# An Antibody Fv Against Arabidopsis NERD

The target comes from zinc finger CCCH domain-containing protein 19 (NERD) of Arabidopsis thaliana.

Target sequence: SDETMEWASKELLDLVVHMRRGDRSFLPMLEVQTLLLAYIKRYNLRDPRRKSQVICDSRLQNLFGKSHVGHFEMLNLLDSHFLK

Starting Fv: VH: QVQLVESGGGVVQPGRSLRLSCTASGFTFNSYDMMWVRQAPGKGLEWVASISDDGRDKYYADSVKGRFTISRDNSKNILFLQMDSLRLEDTAVYYCARDDWADSFDYWGQGTLVTFSS VL: DIQMTQSPSSVSASVGDRVTITCRASNGIYDPLAWYQQKPGKAPKLLIYSASSLQSGVPSRFSGSGSGSDFTLTISSLQPEDFATYYCQQTNTEPWTFGGGTKVEHK

Backbone model:
Amino acid sequence: SDETMEWASKELLDLVVHMRRGDRSFLPMLEVQTLLLAYIKRYNLRDPRRKSQVICDSRLQNLFGKSHVGHFEMLNLLDSHFLK
Amino acid sequence: QVQLVESGGGVVQPGRSLRLSCTASGFTFNSYDMMWVRQAPGKGLEWVASISDDGRDKYYADSVKGRFTISRDNSKNILFLQMDSLRLEDTAVYYCARDDWADSFDYWGQGTLVTFSS
Amino acid sequence: DIQMTQSPSSVSASVGDRVTITCRASNGIYDPLAWYQQKPGKAPKLLIYSASSLQSGVPSRFSGSGSGSDFTLTISSLQPEDFATYYCQQTNTEPWTFGGGTKVEHK
Repeated sequence: SDETMEWASKELLDLVVHMRRGDRSFLPMLEVQTLLLAYIKRYNLRDPRRKSQVICDSRLQNLFGKSHVGHFEMLNLLDSHFLK
Repeated sequence: QVQLVESGGGVVQPGRSLRLSCTASGFTFNSYDMMWVRQAPGKGLEWVASISDDGRDKYYADSVKGRFTISRDNSKNILFLQMDSLRLEDTAVYYCARDDWADSFDYWGQGTLVTFSS
Repeated sequence: DIQMTQSPSSVSASVGDRVTITCRASNGIYDPLAWYQQKPGKAPKLLIYSASSLQSGVPSRFSGSGSGSDFTLTISSLQPEDFATYYCQQTNTEPWTFGGGTKVEHK
């Protein structure tokens, strides 16, 4: 059943499935951004010393490839995780 | 105490340029993303541009993209907005604001007015 | 883009009244929603962040609630200094859009 390419990278789907209790259905960029911000708040990942930054946990480090990521940097990096 | 003071507004002719400045004090400027927000007379608030804390990432509203340039000098704690090819619809009070990462714009300056002569 | 629809556009109220202002996002957001107060000739002032968190120094008569797409600012007992225009703002993603504003005027 599956030469069908997933709509997102494995790393992004891991985040989506985690936050949506197993649902891997397509989400547009705007809804992924909402879900990502919810994740960051849920796990308290903001850097208290540098308010522009997120301290990546293991899942976000897999997704973004960095230990720290800025808000705009994060949005830029998400685009490459959407597969056509 | 956090303070943001805008300057550089004035009366210009359409098609000309202006450079706005915002001087920041009372906080670690280079730890915060910064914003420009404008408000046309009698109208609501419109986000104009954003810049990351290190100045490397810049974002613009569609209405100003290609005409406005945001920048910052972290050694002097100054935020800038270079406004080129000004149009009548750019008439507004321009505010600088500090971004508290995805929560709010927690501190605002008092604004600087940009208007046009015919 | 997330559009913020704010209602009502104005309200006439008396001191002591309970005032409720609503804001609807065109797409669901978690809770990155802020409320601002603006008086004529002044910059906006942050009242509420993260939909329901009260900014330091803001009186407890102000409260925020809601999540997803529907959000409410409530002034439990209007005071003379509360006559102003109020704006919601989503901070979920760029562009950082604001509601159209609600003017609270003295009756």

All structures here are predicted, and each effect is computed from the modelled interface rather than measured. Numbering is sequential along each chain. Antibody residues are labelled heavy or light, and all others belong to the target.

The starting design sits across two helical surfaces and a basic loop. Heavy Trp101 lies among target Leu37, Ile40, Arg46, Ser52, Val54, His71 and Met74. Several side chains, including heavy Tyr59 and light Trp96, surround target Phe72, while the light chain follows the helix from Leu30 to Lys41. Salt bridges join heavy Asp53 to Arg50, heavy Asp103 to Lys41 and Arg46, and light Asp31 to Lys41. This design is the first baseline, the running best against which a mutant is judged.

## Heavy tryptophan 101 to asparagine, light isoleucine 29 to threonine

Owing to these two mutations, the complex is predicted to weaken, and both are set aside. The mutant cannot be placed reliably on the target, so its contacts are unknown. Heavy Trp101 offers a broad nonpolar surface, whereas light Ile29 only grazes Thr34. Losing the indole is a plausible cause, but the pairing leaves that open.

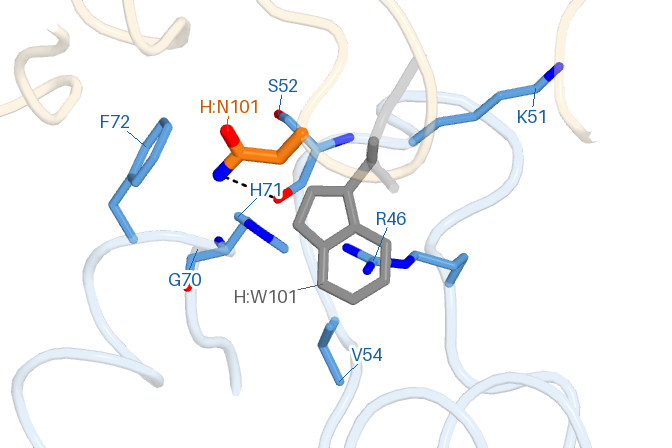
Heavy tryptophan 101 (gray) to asparagine (orange), with target residues including Arg46, Val54 and His71 in blue. Only one of the repeated predictions is pictured each time, with dashes for its possible hydrogen bonds; the text follows the consensus of the predictions, so the two can differ.

## Light isoleucine 29 to aspartate

For binding to the target, aspartate at light 29 is predicted to be detrimental, and isoleucine stays. The model again finds no dependable arrangement. Since the isoleucine hardly meets the target, it may instead support its own loop, a job poorly suited to a charged side chain.

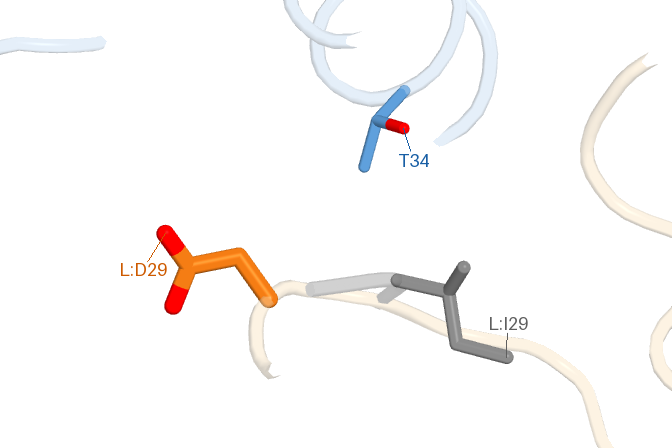
Light isoleucine 29 to aspartate, shown with target Thr34.

## Heavy serine 31 to aspartate, light tryptophan 96 to tyrosine

As far as predicted binding goes, this pair is beneficial, and the mutant becomes the baseline. Heavy Asp31 keeps the serine's contact with Arg50 and its backbone hydrogen bond to Ser52, adding bonds through its backbone to Lys51 and Ser52. Light Tyr96 retains Phe72 but gives up His71, and heavy Trp101 trades Met74 for Lys51. An acid should suit the basic loop, although either mutation could supply the gain.

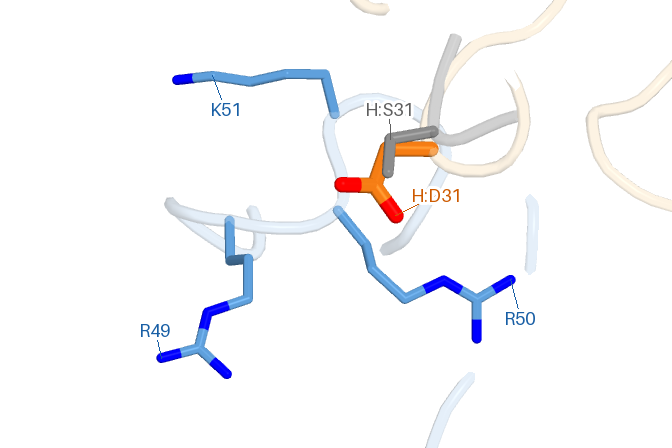
Heavy serine 31 to aspartate, beside target Arg49, Arg50 and Lys51.

## Heavy aspartate 33 to serine, heavy serine 50 to glycine

Computed for these two truncations: essentially unaltered binding. Both smaller residues merely brush Phe72, and heavy position 33 also loosens against Ser52. Elsewhere, heavy Arg56 gains a salt bridge to Glu73, while light-chain hydrogen bonds to Lys41 and Gln33 disappear. Gains and losses may cancel, and the baseline stands.

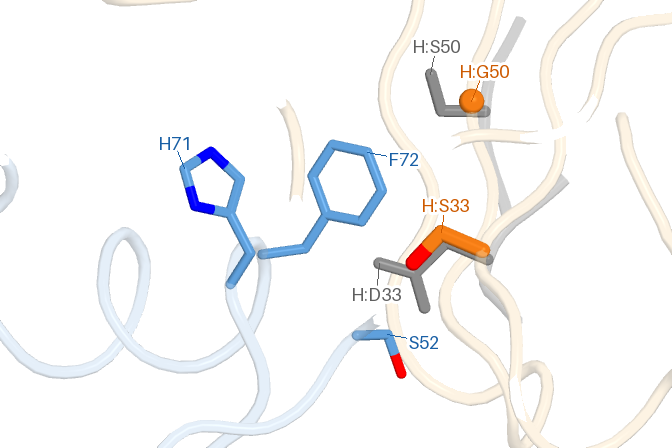
Heavy aspartate 33 to serine and heavy serine 50 to glycine, with target Ser52, His71 and Phe72.

## Heavy aspartate 33 to tyrosine, light glutamate 94 to isoleucine

In this model, the two mutations appear to leave the antibody far worse at binding, and neither is kept. Both original acids touch Phe72, and heavy Asp33 also meets Ser52. The mutant's position is too uncertain to assign contacts. Tyrosine may crowd this region, but the isoleucine could also be responsible.

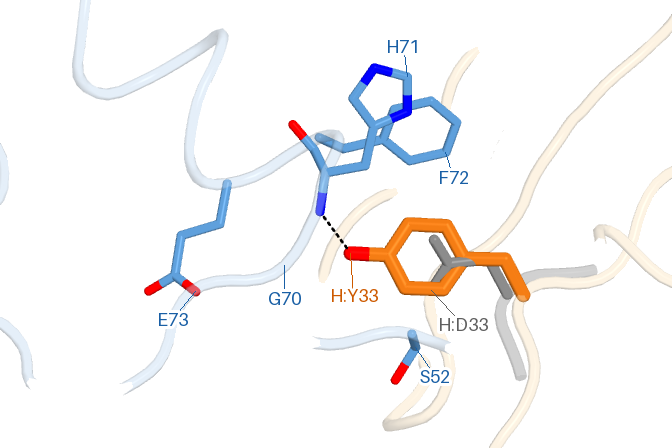
Heavy aspartate 33 to tyrosine, with target Ser52 and Gly70 through Glu73.

## Heavy serine 50 to valine, light glutamate 94 to tyrosine

With these mutations, the predicted complex holds about as well as before, so the baseline is unchanged. Light Tyr94 reaches His71 and Leu75 as well as Phe72. Heavy Val50, however, lacks the serine's steady contact with Phe72, and heavy Asp33 loses both Phe72 and Ser52. Wider aromatic packing on one side may be offset by poorer fit on the other.

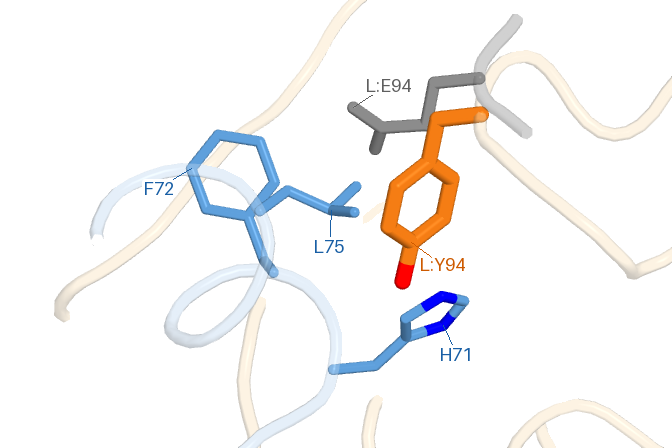
Light glutamate 94 to tyrosine, with target His71, Phe72 and Leu75.

## Heavy serine 50 to alanine, light glutamate 94 to phenylalanine

For binding to the target, this combination is predicted to be highly beneficial, and both mutations enter the baseline. Light Phe94 rests against Phe72 and adds Leu75, while heavy Ala50 preserves contact with Phe72. Heavy Ser52 now touches that ring too, heavy Asp57 reaches Glu73, and light Tyr30 meets Leu37.

Nonpolar neighbours suit phenylalanine and leucine because they shed water more cheaply than a carboxylate or hydroxyl does. Comparison with the valine and tyrosine pair suggests that exact fit matters too, though neither mutation is tested alone.

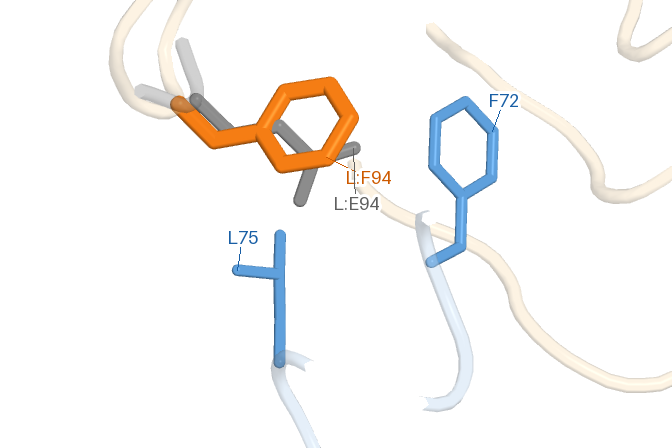
Light glutamate 94 to phenylalanine, with target Phe72 and Leu75.

## Light proline 32 to asparagine

As far as modelled binding goes, asparagine at light 32 is neutral and is not adopted. The proline's contact with Leu37 gives way to a hydrogen bond with Lys41, while light Tyr30 and light Asp31 lose packing along that helix. The polar bond seems only to repay the lost packing.

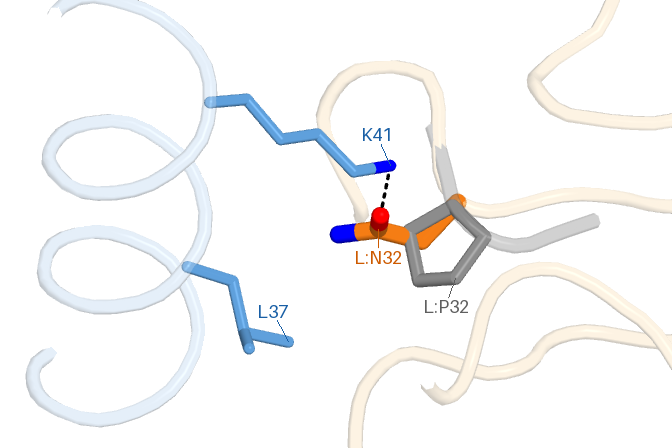
Light proline 32 to asparagine, with target Leu37 and Lys41.

## Heavy tryptophan 101 to tyrosine

Computed for tyrosine at heavy 101: much the same binding, so tryptophan remains. Both residues lie against Arg46 and Lys51 and bond to them through the antibody backbone. Tyrosine also touches Asp47 and hydrogen bonds to its backbone, without evident benefit. Either large aromatic ring appears able to serve here.

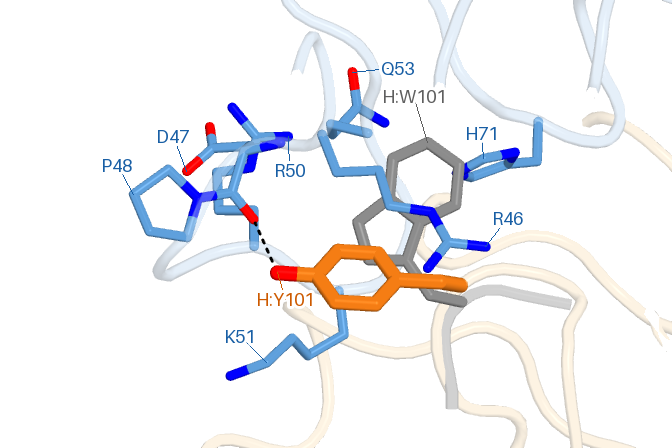
Heavy tryptophan 101 to tyrosine, among target residues including Arg46, Asp47 and Lys51.

## Light proline 32 to arginine

In this model, arginine at light 32 appears to leave binding no better or worse, and the baseline holds. Contact with Leu37 is replaced by a positive charge near Lys41 and Arg46, and heavy Asp103 loses its salt bridge to Lys41. New hydrogen bonds, from heavy Trp101 to Gln53 and light Gly28 to Thr34, may compensate, but the contacts do not fully explain the tolerance.

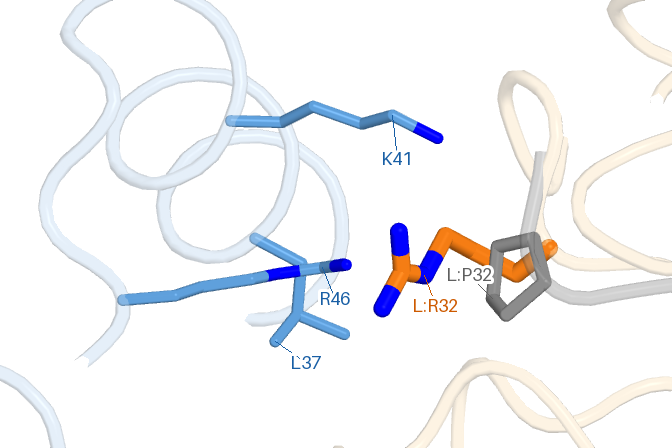
Light proline 32 to arginine, with target Leu37, Lys41 and Arg46.

## Light proline 32 to tryptophan

Owing to tryptophan at light 32, the complex is predicted to strengthen, and this mutant becomes the baseline. The indole keeps the proline's contact with Leu37 and extends to Lys41 and Arg46. Heavy Trp101 also gains contacts with Leu37, Ser52 and Gln53, though a few others lapse elsewhere. Lysine and arginine have long hydrocarbon stems and cationic tips, both good partners for an aromatic face. That may explain why tryptophan helps where asparagine and arginine do not.

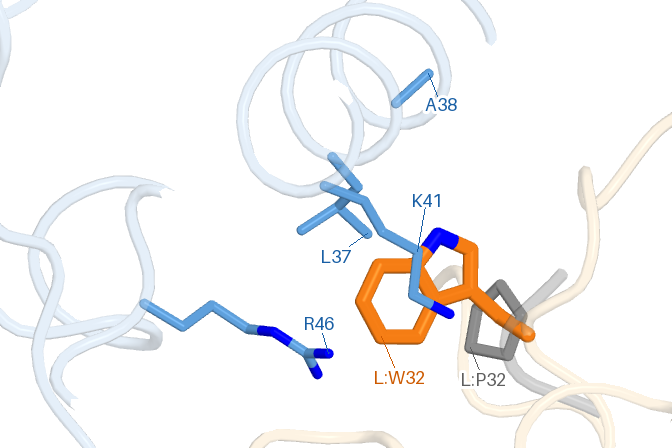
Light proline 32 to tryptophan, with target Leu37, Ala38, Lys41 and Arg46.

## Heavy aspartate 53 to glutamine, heavy aspartate 57 to tryptophan

For binding to the target, this pair is computed to be neutral, and both aspartates stay. Heavy Gln53 still touches Ser52 but forfeits the Arg50 salt bridge and the hydrogen bonds to target Ser52 and Gln53. Heavy Trp57 keeps Phe72 and Glu73 and replaces a hydrogen bond to Asn76 with packing. A new salt bridge from heavy Arg56 to Glu73 may help balance the losses.

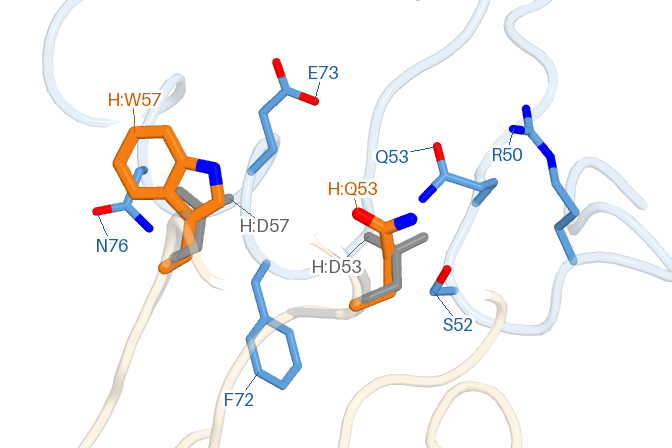
Heavy aspartate 53 to glutamine and heavy aspartate 57 to tryptophan, with target residues including Arg50, Ser52, Phe72 and Asn76.

## Light asparagine 92 to glutamine

As far as expected binding goes, glutamine at light 92 is neutral, and asparagine is retained. Both amides touch Thr34 and hydrogen bond to it, so the extra methylene seems easily accommodated. Heavy Asp31 and heavy Asp53 lose their salt bridges to Arg50, suggesting that these contribute little.

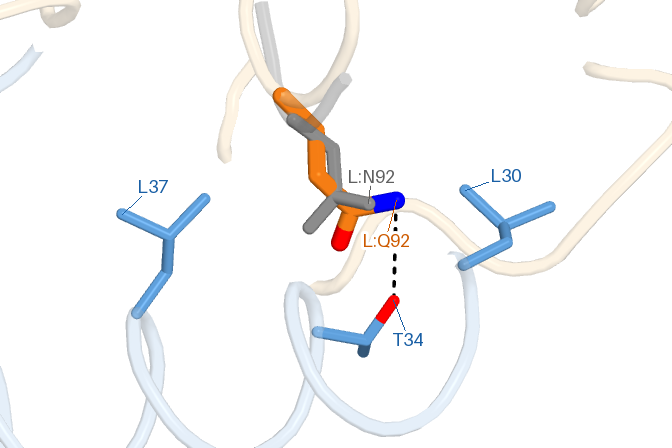
Light asparagine 92 to glutamine, with target Leu30, Thr34 and Leu37.

## Heavy aspartate 33 to isoleucine, light tryptophan 32 to glutamate

In this model, these mutations appear to leave the antibody much worse at binding, and both are dropped. Light Glu32 keeps Leu37 and forms a salt bridge with Lys41, but lacks the indole's packing against Lys41 and Arg46. Heavy Ile33 preserves the aspartate's contacts, while heavy Tyr59 loses its hydrogen bond to the Phe72 backbone and heavy Asp100 its salt bridge to Lys51. Lost aromatic packing probably contributes, though the two effects cannot be separated.

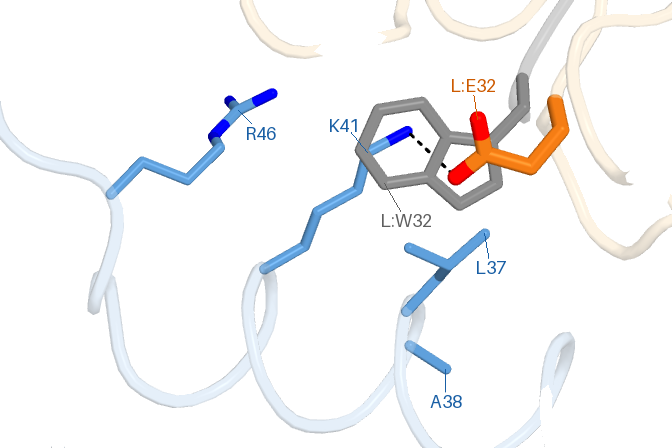
Light tryptophan 32 to glutamate, with target Leu37, Ala38, Lys41 and Arg46.

## The resulting design

The best design is the mutant that introduces light Trp32. It also carries heavy Asp31, heavy Ala50, light Phe94 and light Tyr96. Its interface is modelled with confidence, and its predicted binding is far better than that of the start.

Final sequence: VH: QVQLVESGGGVVQPGRSLRLSCTASGFTFNDYDMMWVRQAPGKGLEWVAAISDDGRDKYYADSVKGRFTISRDNSKNILFLQMDSLRLEDTAVYYCARDDWADSFDYWGQGTLVTFSS VL: DIQMTQSPSSVSASVGDRVTITCRASNGIYDWLAWYQQKPGKAPKLLIYSASSLQSGVPSRFSGSGSGSDFTLTISSLQPEDFATYYCQQTNTFPYTFGGGTKVEHK

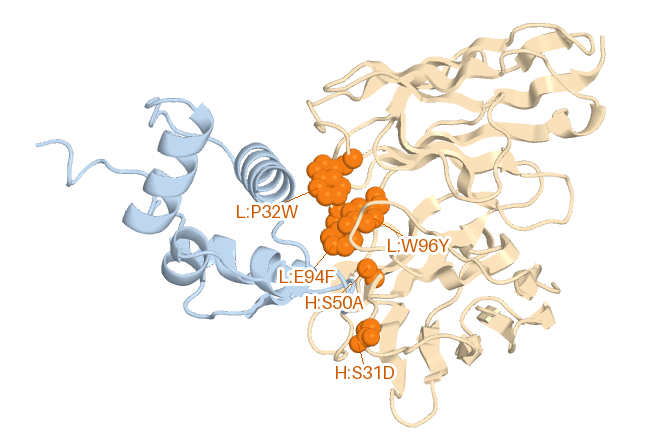
The whole final complex, with the target pale blue, the antibody pale orange and side chains that differ from the start as orange spheres.

## What the target wants from a binder

The predictions favor aromatic side chains at three sites: tryptophan or tyrosine at heavy 101 against the basic loop, tryptophan at light 32 across Leu37, Lys41 and Arg46, and phenylalanine at light 94, paired with alanine at heavy 50, around Phe72. They also favor heavy Asp31 together with light Tyr96. Acids such as heavy Asp103 complement the target's positive charges, although the Arg50 salt bridges appear dispensable, and either amide at light 92 serves Thr34.

Aspartate at light 29 is disfavored. On the less certain evidence of paired mutations, so are asparagine at heavy 101, glutamate in place of light Trp32, and bulky residues at heavy 33. An added hydrogen bond or salt bridge brings no predicted gain here when it comes at the expense of the mutated residue's packing.